User: What chemistry lets a nanobody hold a helical surface where greasy residues sit among charges of both signs? The target is a ferritin-like domain-containing protein from Paraburkholderia, and the site offers leucine, alanine and cysteine side chains alongside glutamines, acids, a lysine and an arginine. Here are the two starting sequences.
Target: MTKPNEHLVDWLRDAYAIEKQAESMLKAQSSRLEHYPELRQRIDQHLEETLCQQALLEGCLDRLGSSPSAMKDLTGRIAAFGQAVGGMTMTDEVVRGAMRGYVFEQAELASYTALIAAARAVGDAKAVQCCEQMLPQELEMGRWLLDYLPDIVAAYMSRSADGRDDAKR
Starting nanobody: EVQLQASGGGLVQPGGSLRLSCAASGITDSILFISWYRQAPGKQREVVATIWDDGETTYQDSVEGRFTISRDMAKNTVYLQMNSLKPEDTAVYFCNAIVTWPPLRQYWGQGTQVTVSS

Backbone model:
């Protein structure tokens, strides 16, 4: 029978793995953007936020007598985001990347919302505090991406209409 | 917004002791925890010890019982007392702070070299 604390630990380890996947995705997106400087800047900012969230999750896991799954995370990163990398070769790569980024942020928002509820259920106030610190950053990144998406589309459509080969990125 | 200054490294014989200091300045009342990390040549950086704002501490298994992390509230300084040092403790040590306000952010101090050899 799995104890409630073991569920919390397992889900925190999953969150760490997801943040490692986010790091890989954000780095790949940032490295390919050439003509969308505001998007690149926001992605780079969120990469720093993601690295901080990894450190915070590691501190939480250490307190609970566990450690992040660095080896599992590395293997899972490549497998989990093969579709996203494949989308990067399409003609509208920047637009699809932004949309996929938004969906990813919503999944993280849901994950931290569930983690907060689980931490409260087991009475782990520090785990609640940790997850509550991360939630606003995921919310703001998702909101920013959605609010900025029309500008990305407009820039892409304009560059594509001029016959530019690099409109996609 | 937070500046960390790490110091106290040096050369010591096996079995010896060192105390590292991580002095925090700037807006420090939002620090949630401070950790000491270390990075040996050719290895990935790893967390060694952490002290939370409420005084709770955690340690990497390999240093538990030998290292003690502590805090001087008046000086805004976190210490890592390293006893019974072994050659495998040789690394550059860094302090890191997780700060909850303004938005969640981490800050790094500069590294301080610890070398354990005869």

Expert: The binder needs nonpolar side chains for the greasy patches and opposite charges for the charged ones. Everything here, structures and binding changes alike, is what a computational model predicts, not something observed in an experiment. Numbering simply runs along each chain, not by an antibody scheme.

In the starting model, the binder's Phe33 in CDR1 covers the target's Leu56 and Gly59. In CDR2, Trp52 lies over Gly59, Cys60, Arg63, Lys126 and Cys130, while Asp54 and Glu56 pair with Lys126. Glu56 and Thr58 also rest against Arg63, and Thr58 reaches Asp62. In CDR3, Leu104 touches Cys52, Leu56, Gln133 and Gln137, Thr100 meets Gln133, and Gln106 meets Cys52. Framework Val47 leans on Glu58.

User: Take the first candidate, at Thr100 in CDR3. Does T100I disrupt the binder's association with the target?

Expert: Yes, association is predicted to be disrupted. Thr100 rests on the target's Gln133 in the starting design, but the model finds no reliable placement for the isoleucine variant. The contacts therefore don't explain the loss. The starting design remains the current lead.

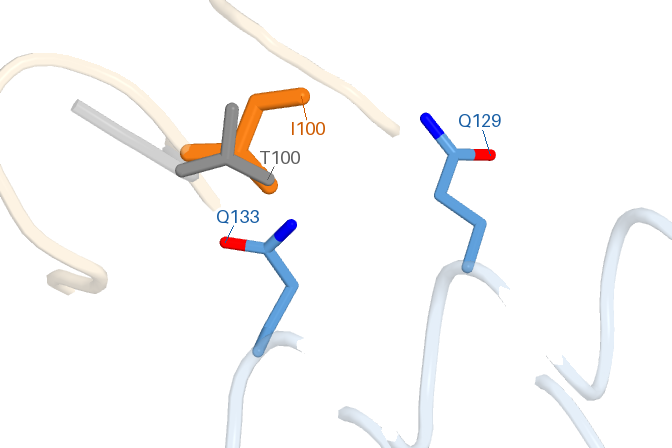
T100I in close-up, with the old side chain in gray, the new one in orange and the target's Gln129 and Gln133 in blue. Only one of the repeated predictions is pictured each time, with dashes for its possible hydrogen bonds; the text goes by what most predictions agree on, which may be fewer bonds.

User: The next candidate pairs two mutations, L32H in CDR1 and T100R in CDR3. Do they reduce the binder's affinity for the target?

Expert: Yes, the pair is predicted to reduce it. Leu32 only grazes the target's Leu56 and Gln129, and Thr100 sits on Gln133; with both replaced, no trustworthy pose emerges. Histidine is more polar than leucine, which may suit Leu56 less well, but the two mutations can't be separated here. The starting design still leads.

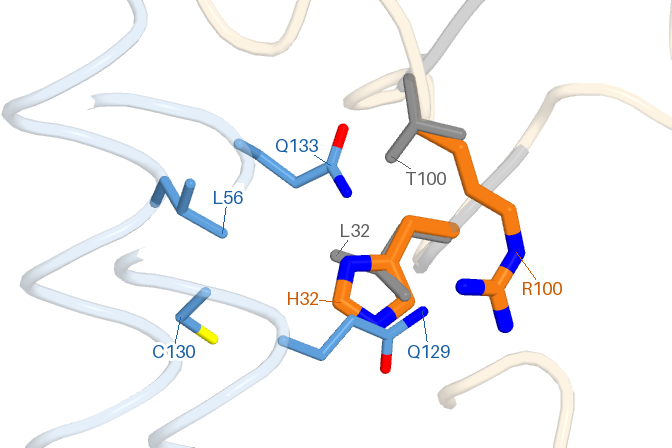
L32H and T100R laid onto the earlier design's pose, with the target's Leu56, Gln129, Cys130 and Gln133.

User: What if position 32 stays nonpolar but becomes aromatic? Does the L32F variant bind the target more tightly than the current lead does?

Expert: No, it is predicted to bind less tightly. The leucine's light contacts with the target's Leu56 and Gln129 give way to a phenylalanine that the model can't place with confidence. Since both residues are nonpolar, the larger ring may simply fit less well. The lead is unchanged.

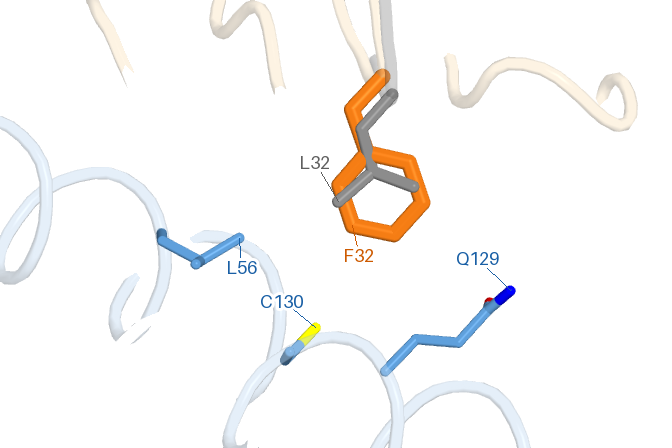
L32F in close-up, with the target's Leu56, Gln129 and Cys130.

User: Now Leu104, in CDR3. Explain what L104P does to the binding of the binder.

Expert: It is predicted to enhance binding, by a plain margin. That is surprising from the contacts: Leu104 touches the target's Cys52, Leu56, Gln133 and Gln137, and its backbone hydrogen-bonds to Gln137, whereas Pro104 keeps only the packing against the two glutamines. Elsewhere, the binder's Ile98 gains Ala55 and Trp52 lets go of Cys60. This exchange doesn't clearly account for the gain. L104P is carried forward in the new current lead.

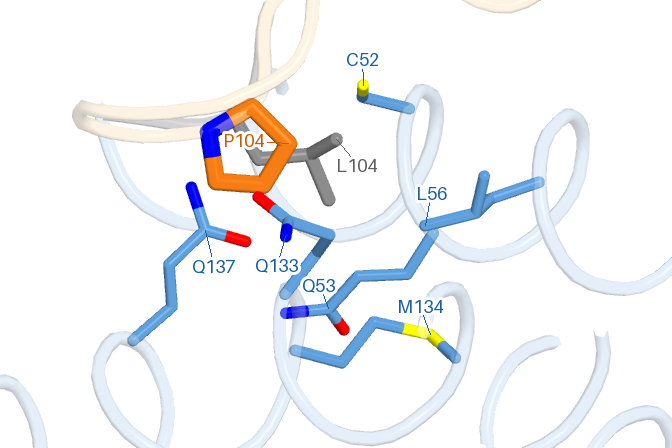
L104P in close-up, with the target's Cys52, Gln53, Leu56, Gln133, Met134 and Gln137.

User: Back to position 100, on this new lead. Does T100S disrupt the binder's association with the target?

Expert: No, association is predicted to be essentially unaffected. Threonine packs against the target's Gln133, while the smaller serine only brushes it. Both are small and polar, and the lost packing appears to be worth little. The L104P design stays in the lead, with Thr100 in place.

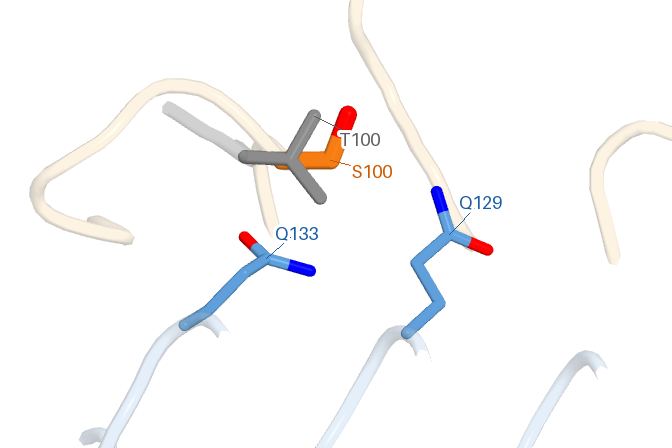
T100S in close-up, with the target's Gln129 and Gln133.

User: Phe33 is the aromatic residue in CDR1. Does F33S reduce the binder's affinity for the target?

Expert: Yes, it is predicted to reduce it by a large margin. Phe33 covers the target's Leu56 and Gly59, and the serine variant has no dependable pose. A small polar side chain probably can't replace that broad nonpolar cover. The lead keeps Phe33.

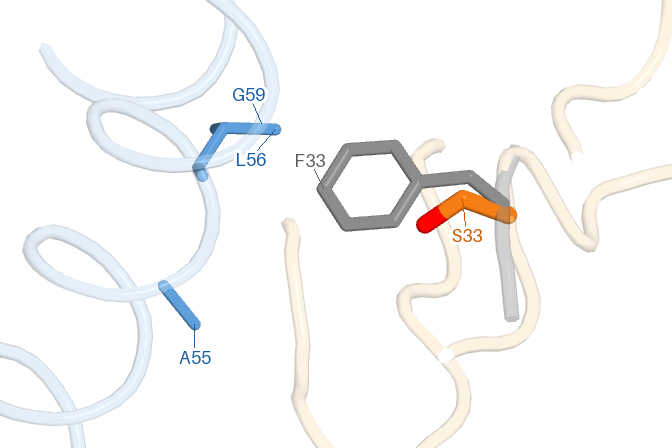
F33S laid onto the earlier design's pose, with the target's Ala55, Leu56 and Gly59.

User: The next candidate combines F33T with P103R, in CDR3. Does the F33T, P103R variant bind the target more tightly than the current lead does?

Expert: No, it is predicted to bind less tightly. Phe33 gives up Leu56 and Gly59 on the target, and Pro103 gives up Gln137; neither replacement holds a steady contact. Threonine, being smaller and more polar than phenylalanine, may leave Leu56 poorly covered, but this pair alone can't assign the blame. Neither mutation is carried forward.

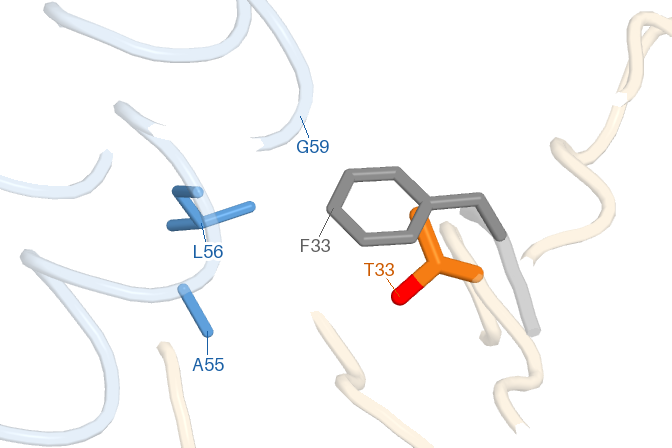
F33T in close-up, with the target's Ala55, Leu56 and Gly59.

User: Gln106 lies near the end of CDR3. Explain what Q106F does to the binding of the binder.

Expert: It is predicted to impair binding severely. In the lead, the Gln106 side chain hydrogen-bonds to the backbone of the target's Leu51 and rests on Cys52. The phenylalanine variant yields no clear pose. Its side chain can't form a hydrogen bond of that kind, which is a likely part of the cost. Gln106 stays.

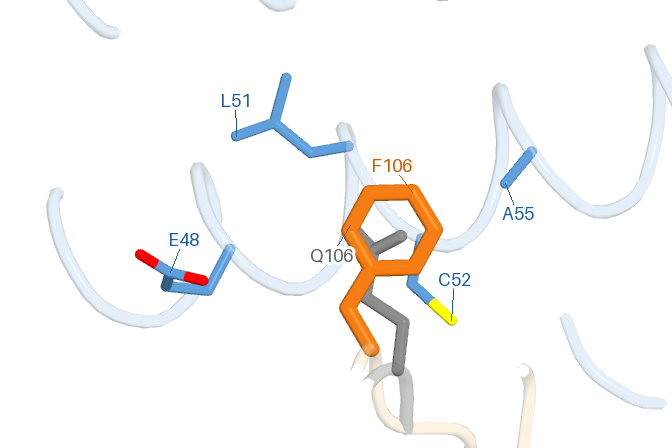
Q106F in close-up, with the target's Glu48, Leu51, Cys52 and Ala55.

User: Position 104 is now proline. Does P104V disrupt the binder's association with the target?

Expert: Yes, association is predicted to be strongly disrupted. Pro104 packs against the target's Gln133 and Gln137, and the model gives no firm placement for valine. Valine is nonpolar too, so greasiness alone doesn't seem to be what this position needs. The lead keeps Pro104.

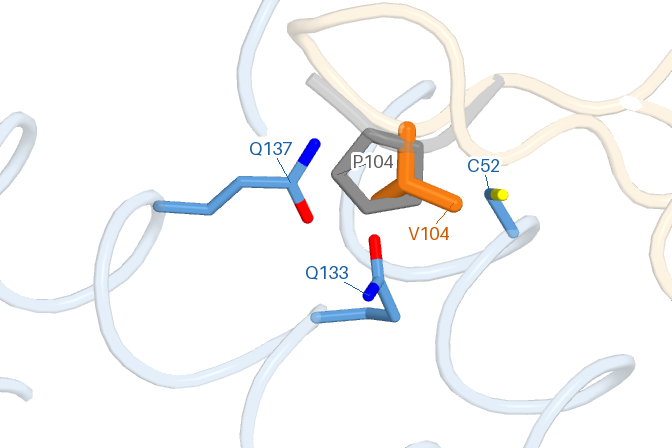
P104V in close-up, with the target's Cys52, Gln133 and Gln137.

User: Two mutations again: F33W in CDR1 and D54N in CDR2. Do they reduce the binder's affinity for the target?

Expert: Yes, together they are predicted to reduce it greatly. Phe33 covers the target's Leu56 and Gly59, and Asp54 forms a salt bridge with Lys126; the double variant has no reliable pose. Asparagine carries no charge, so losing that salt bridge is a plausible cause, though the bulkier tryptophan could also contribute. The lead stands.

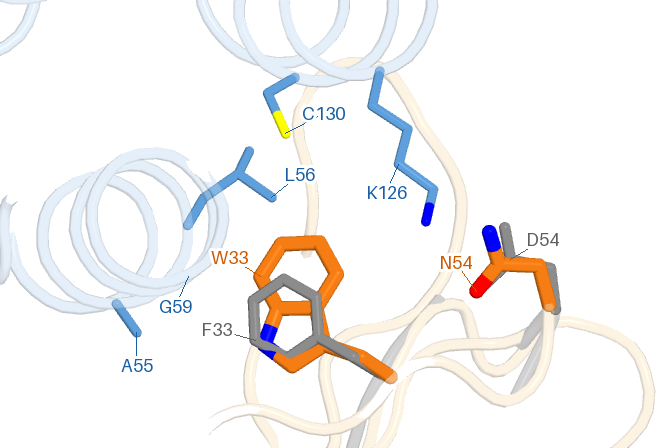
F33W and D54N laid onto the earlier design's pose, with the target's Ala55, Leu56, Gly59, Lys126 and Cys130.

User: Let's see P103R by itself, with Phe33 intact. Does the P103R variant bind the target more tightly than the current lead does?

Expert: Yes, much more tightly, according to the prediction. Pro103 packs on the target's Gln137, while Arg103 comes lightly near Gln45 and Glu49. Its positive charge may be drawn to the acidic Glu49, although such slight contact doesn't explain so large a gain. The result also suggests that F33T was the costly half of the earlier pair. P103R joins L104P in the new current lead.

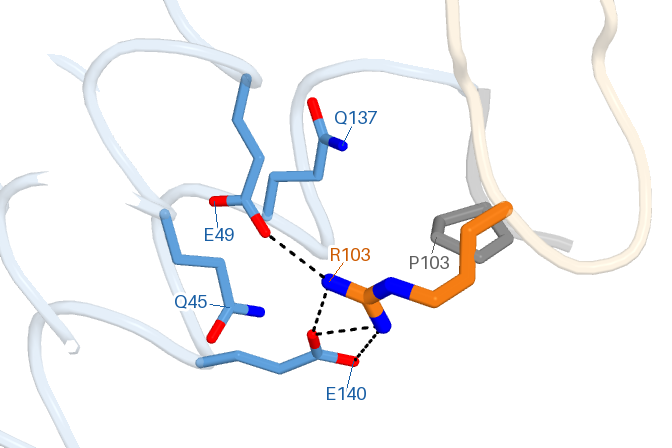
P103R in close-up, with the target's Gln45, Glu49, Gln137 and Glu140.

User: The next candidate makes E56R in CDR2 and T100I in CDR3 together. Explain what they do to the binding of the binder.

Expert: The pair is predicted to enhance binding, by a plain margin. Glu56 packs on the target's Arg63 and forms salt bridges with Arg63 and Lys126. Arg56 still packs on Arg63 and its side chain hydrogen-bonds to that residue's backbone, but two positive charges now sit close together. Nearby, the binder's Asp53 takes up a salt bridge with Lys126, and Asp54 moves its own from Lys126 to Arg63 while still packing on Lys126. Ile100 touches Leu56 as well as Gln133, and Phe33 loses Gly59.

The rearranged acids may offset the like charges, but the gain can't be credited to either mutation alone. Both are carried forward.

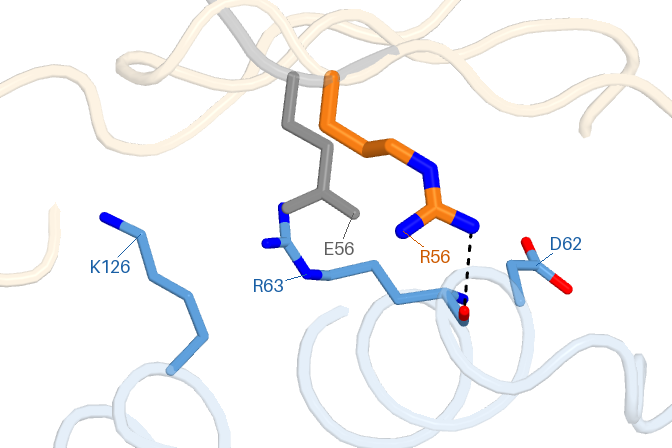
E56R in close-up, with the target's Asp62, Arg63 and Lys126.

User: On that lead, consider L32A in CDR1 with D54E in CDR2. Do they disrupt the binder's association with the target?

Expert: Yes, association is predicted to be badly disrupted. Leu32 lightly touches the target's Leu56, Lys126, Gln129 and Cys130, and Asp54 bridges to Arg63 and packs on Lys126. The variant has no confident placement. Glutamate keeps the negative charge but is longer, and alanine is smaller than leucine, so a poorer fit at either position could be responsible. The lead is unchanged.

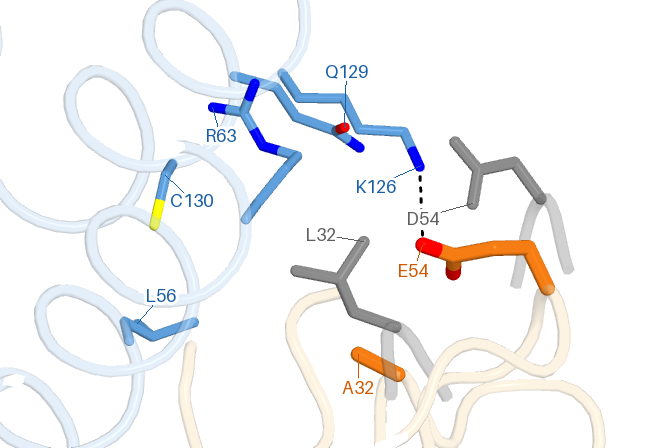
L32A and D54E in close-up, with the target's Leu56, Arg63, Lys126, Gln129 and Cys130.

User: Trp52 is the large aromatic residue in CDR2. Does W52Y reduce the binder's affinity for the target?

Expert: Yes, it is predicted to reduce it greatly. Trp52 spreads over the target's Gly59, Arg63, Lys126 and Cys130, and the tyrosine variant has no settled pose. Tyrosine is still aromatic but smaller and more polar, so it probably covers this patch less fully. Trp52 stays.

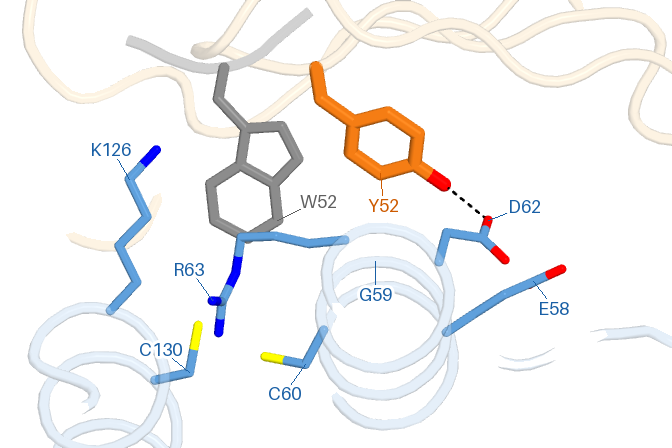
W52Y in close-up, with the target's Glu58, Gly59, Cys60, Asp62, Arg63, Lys126 and Cys130.

User: One more at Asp54, changed by itself. Does the D54Y variant bind the target more tightly than the current lead does?

Expert: No, it is predicted to bind far less tightly. Asp54 forms a salt bridge with the target's Arg63 and packs on Lys126; the model can't place the tyrosine variant securely. Tyrosine lacks the negative charge that this basic pair appears to favor. The lead holds.

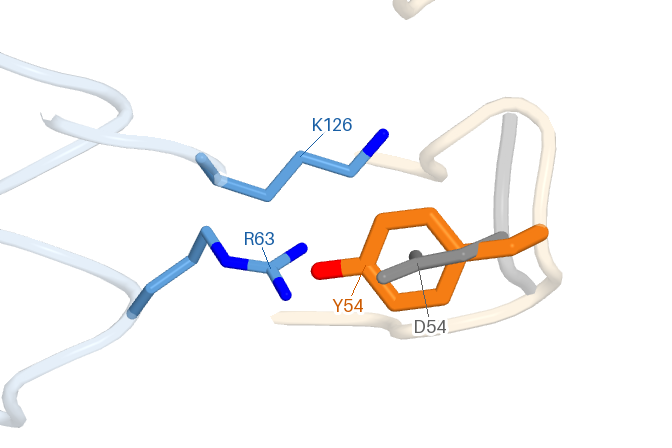
D54Y laid onto the earlier design's pose, with the target's Arg63 and Lys126.

User: Which design finishes as the best overall?

Expert: The one carrying L104P, P103R, E56R and T100I, predicted to bind far better than the starting nanobody. In its final model, Arg103 forms salt bridges with the target's Glu49 and Glu140, and Ile98 packs on Cys52, Ala55 and Leu56.
Final nanobody: EVQLQASGGGLVQPGGSLRLSCAASGITDSILFISWYRQAPGKQREVVATIWDDGRTTYQDSVEGRFTISRDMAKNTVYLQMNSLKPEDTAVYFCNAIVIWPRPRQYWGQGTQVTVSS

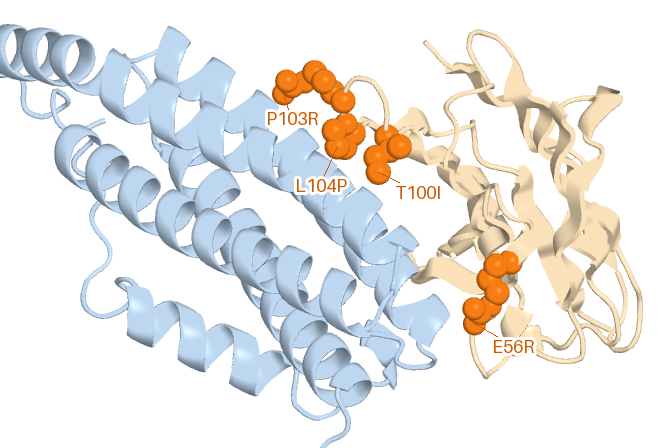
The whole final complex, with the target in pale blue, the binder in pale orange and the side chains that differ from the start as orange spheres.

User: So what does this target want from a binder?

Expert: The predictions favor a broad nonpolar center with charges matched around it. Position 33 wants phenylalanine over Leu56: serine fails alone, threonine looks costly, and tryptophan was tried only alongside D54N. Position 52 wants tryptophan's full breadth, which tyrosine doesn't replace. Leucine is the best residue tried at 32, where phenylalanine does worse.

Position 54 should keep aspartate facing Arg63 and Lys126. Tyrosine fails there by itself, while asparagine and glutamate fail only in pairs, so their own costs are uncertain. In CDR3, arginine at 103 suits the acidic Glu49 and Glu140, proline at 104 outperforms both leucine and valine, and glutamine at 106 should keep its polar side chain.

Positions 56 and 100 call for more caution. Arginine and isoleucine help there as a pair, yet isoleucine alone hurts the starting design, and serine merely equals threonine. Avoid shrinking the aromatic residues, removing the negative charge at 54, or assuming that one nonpolar side chain can stand in for another.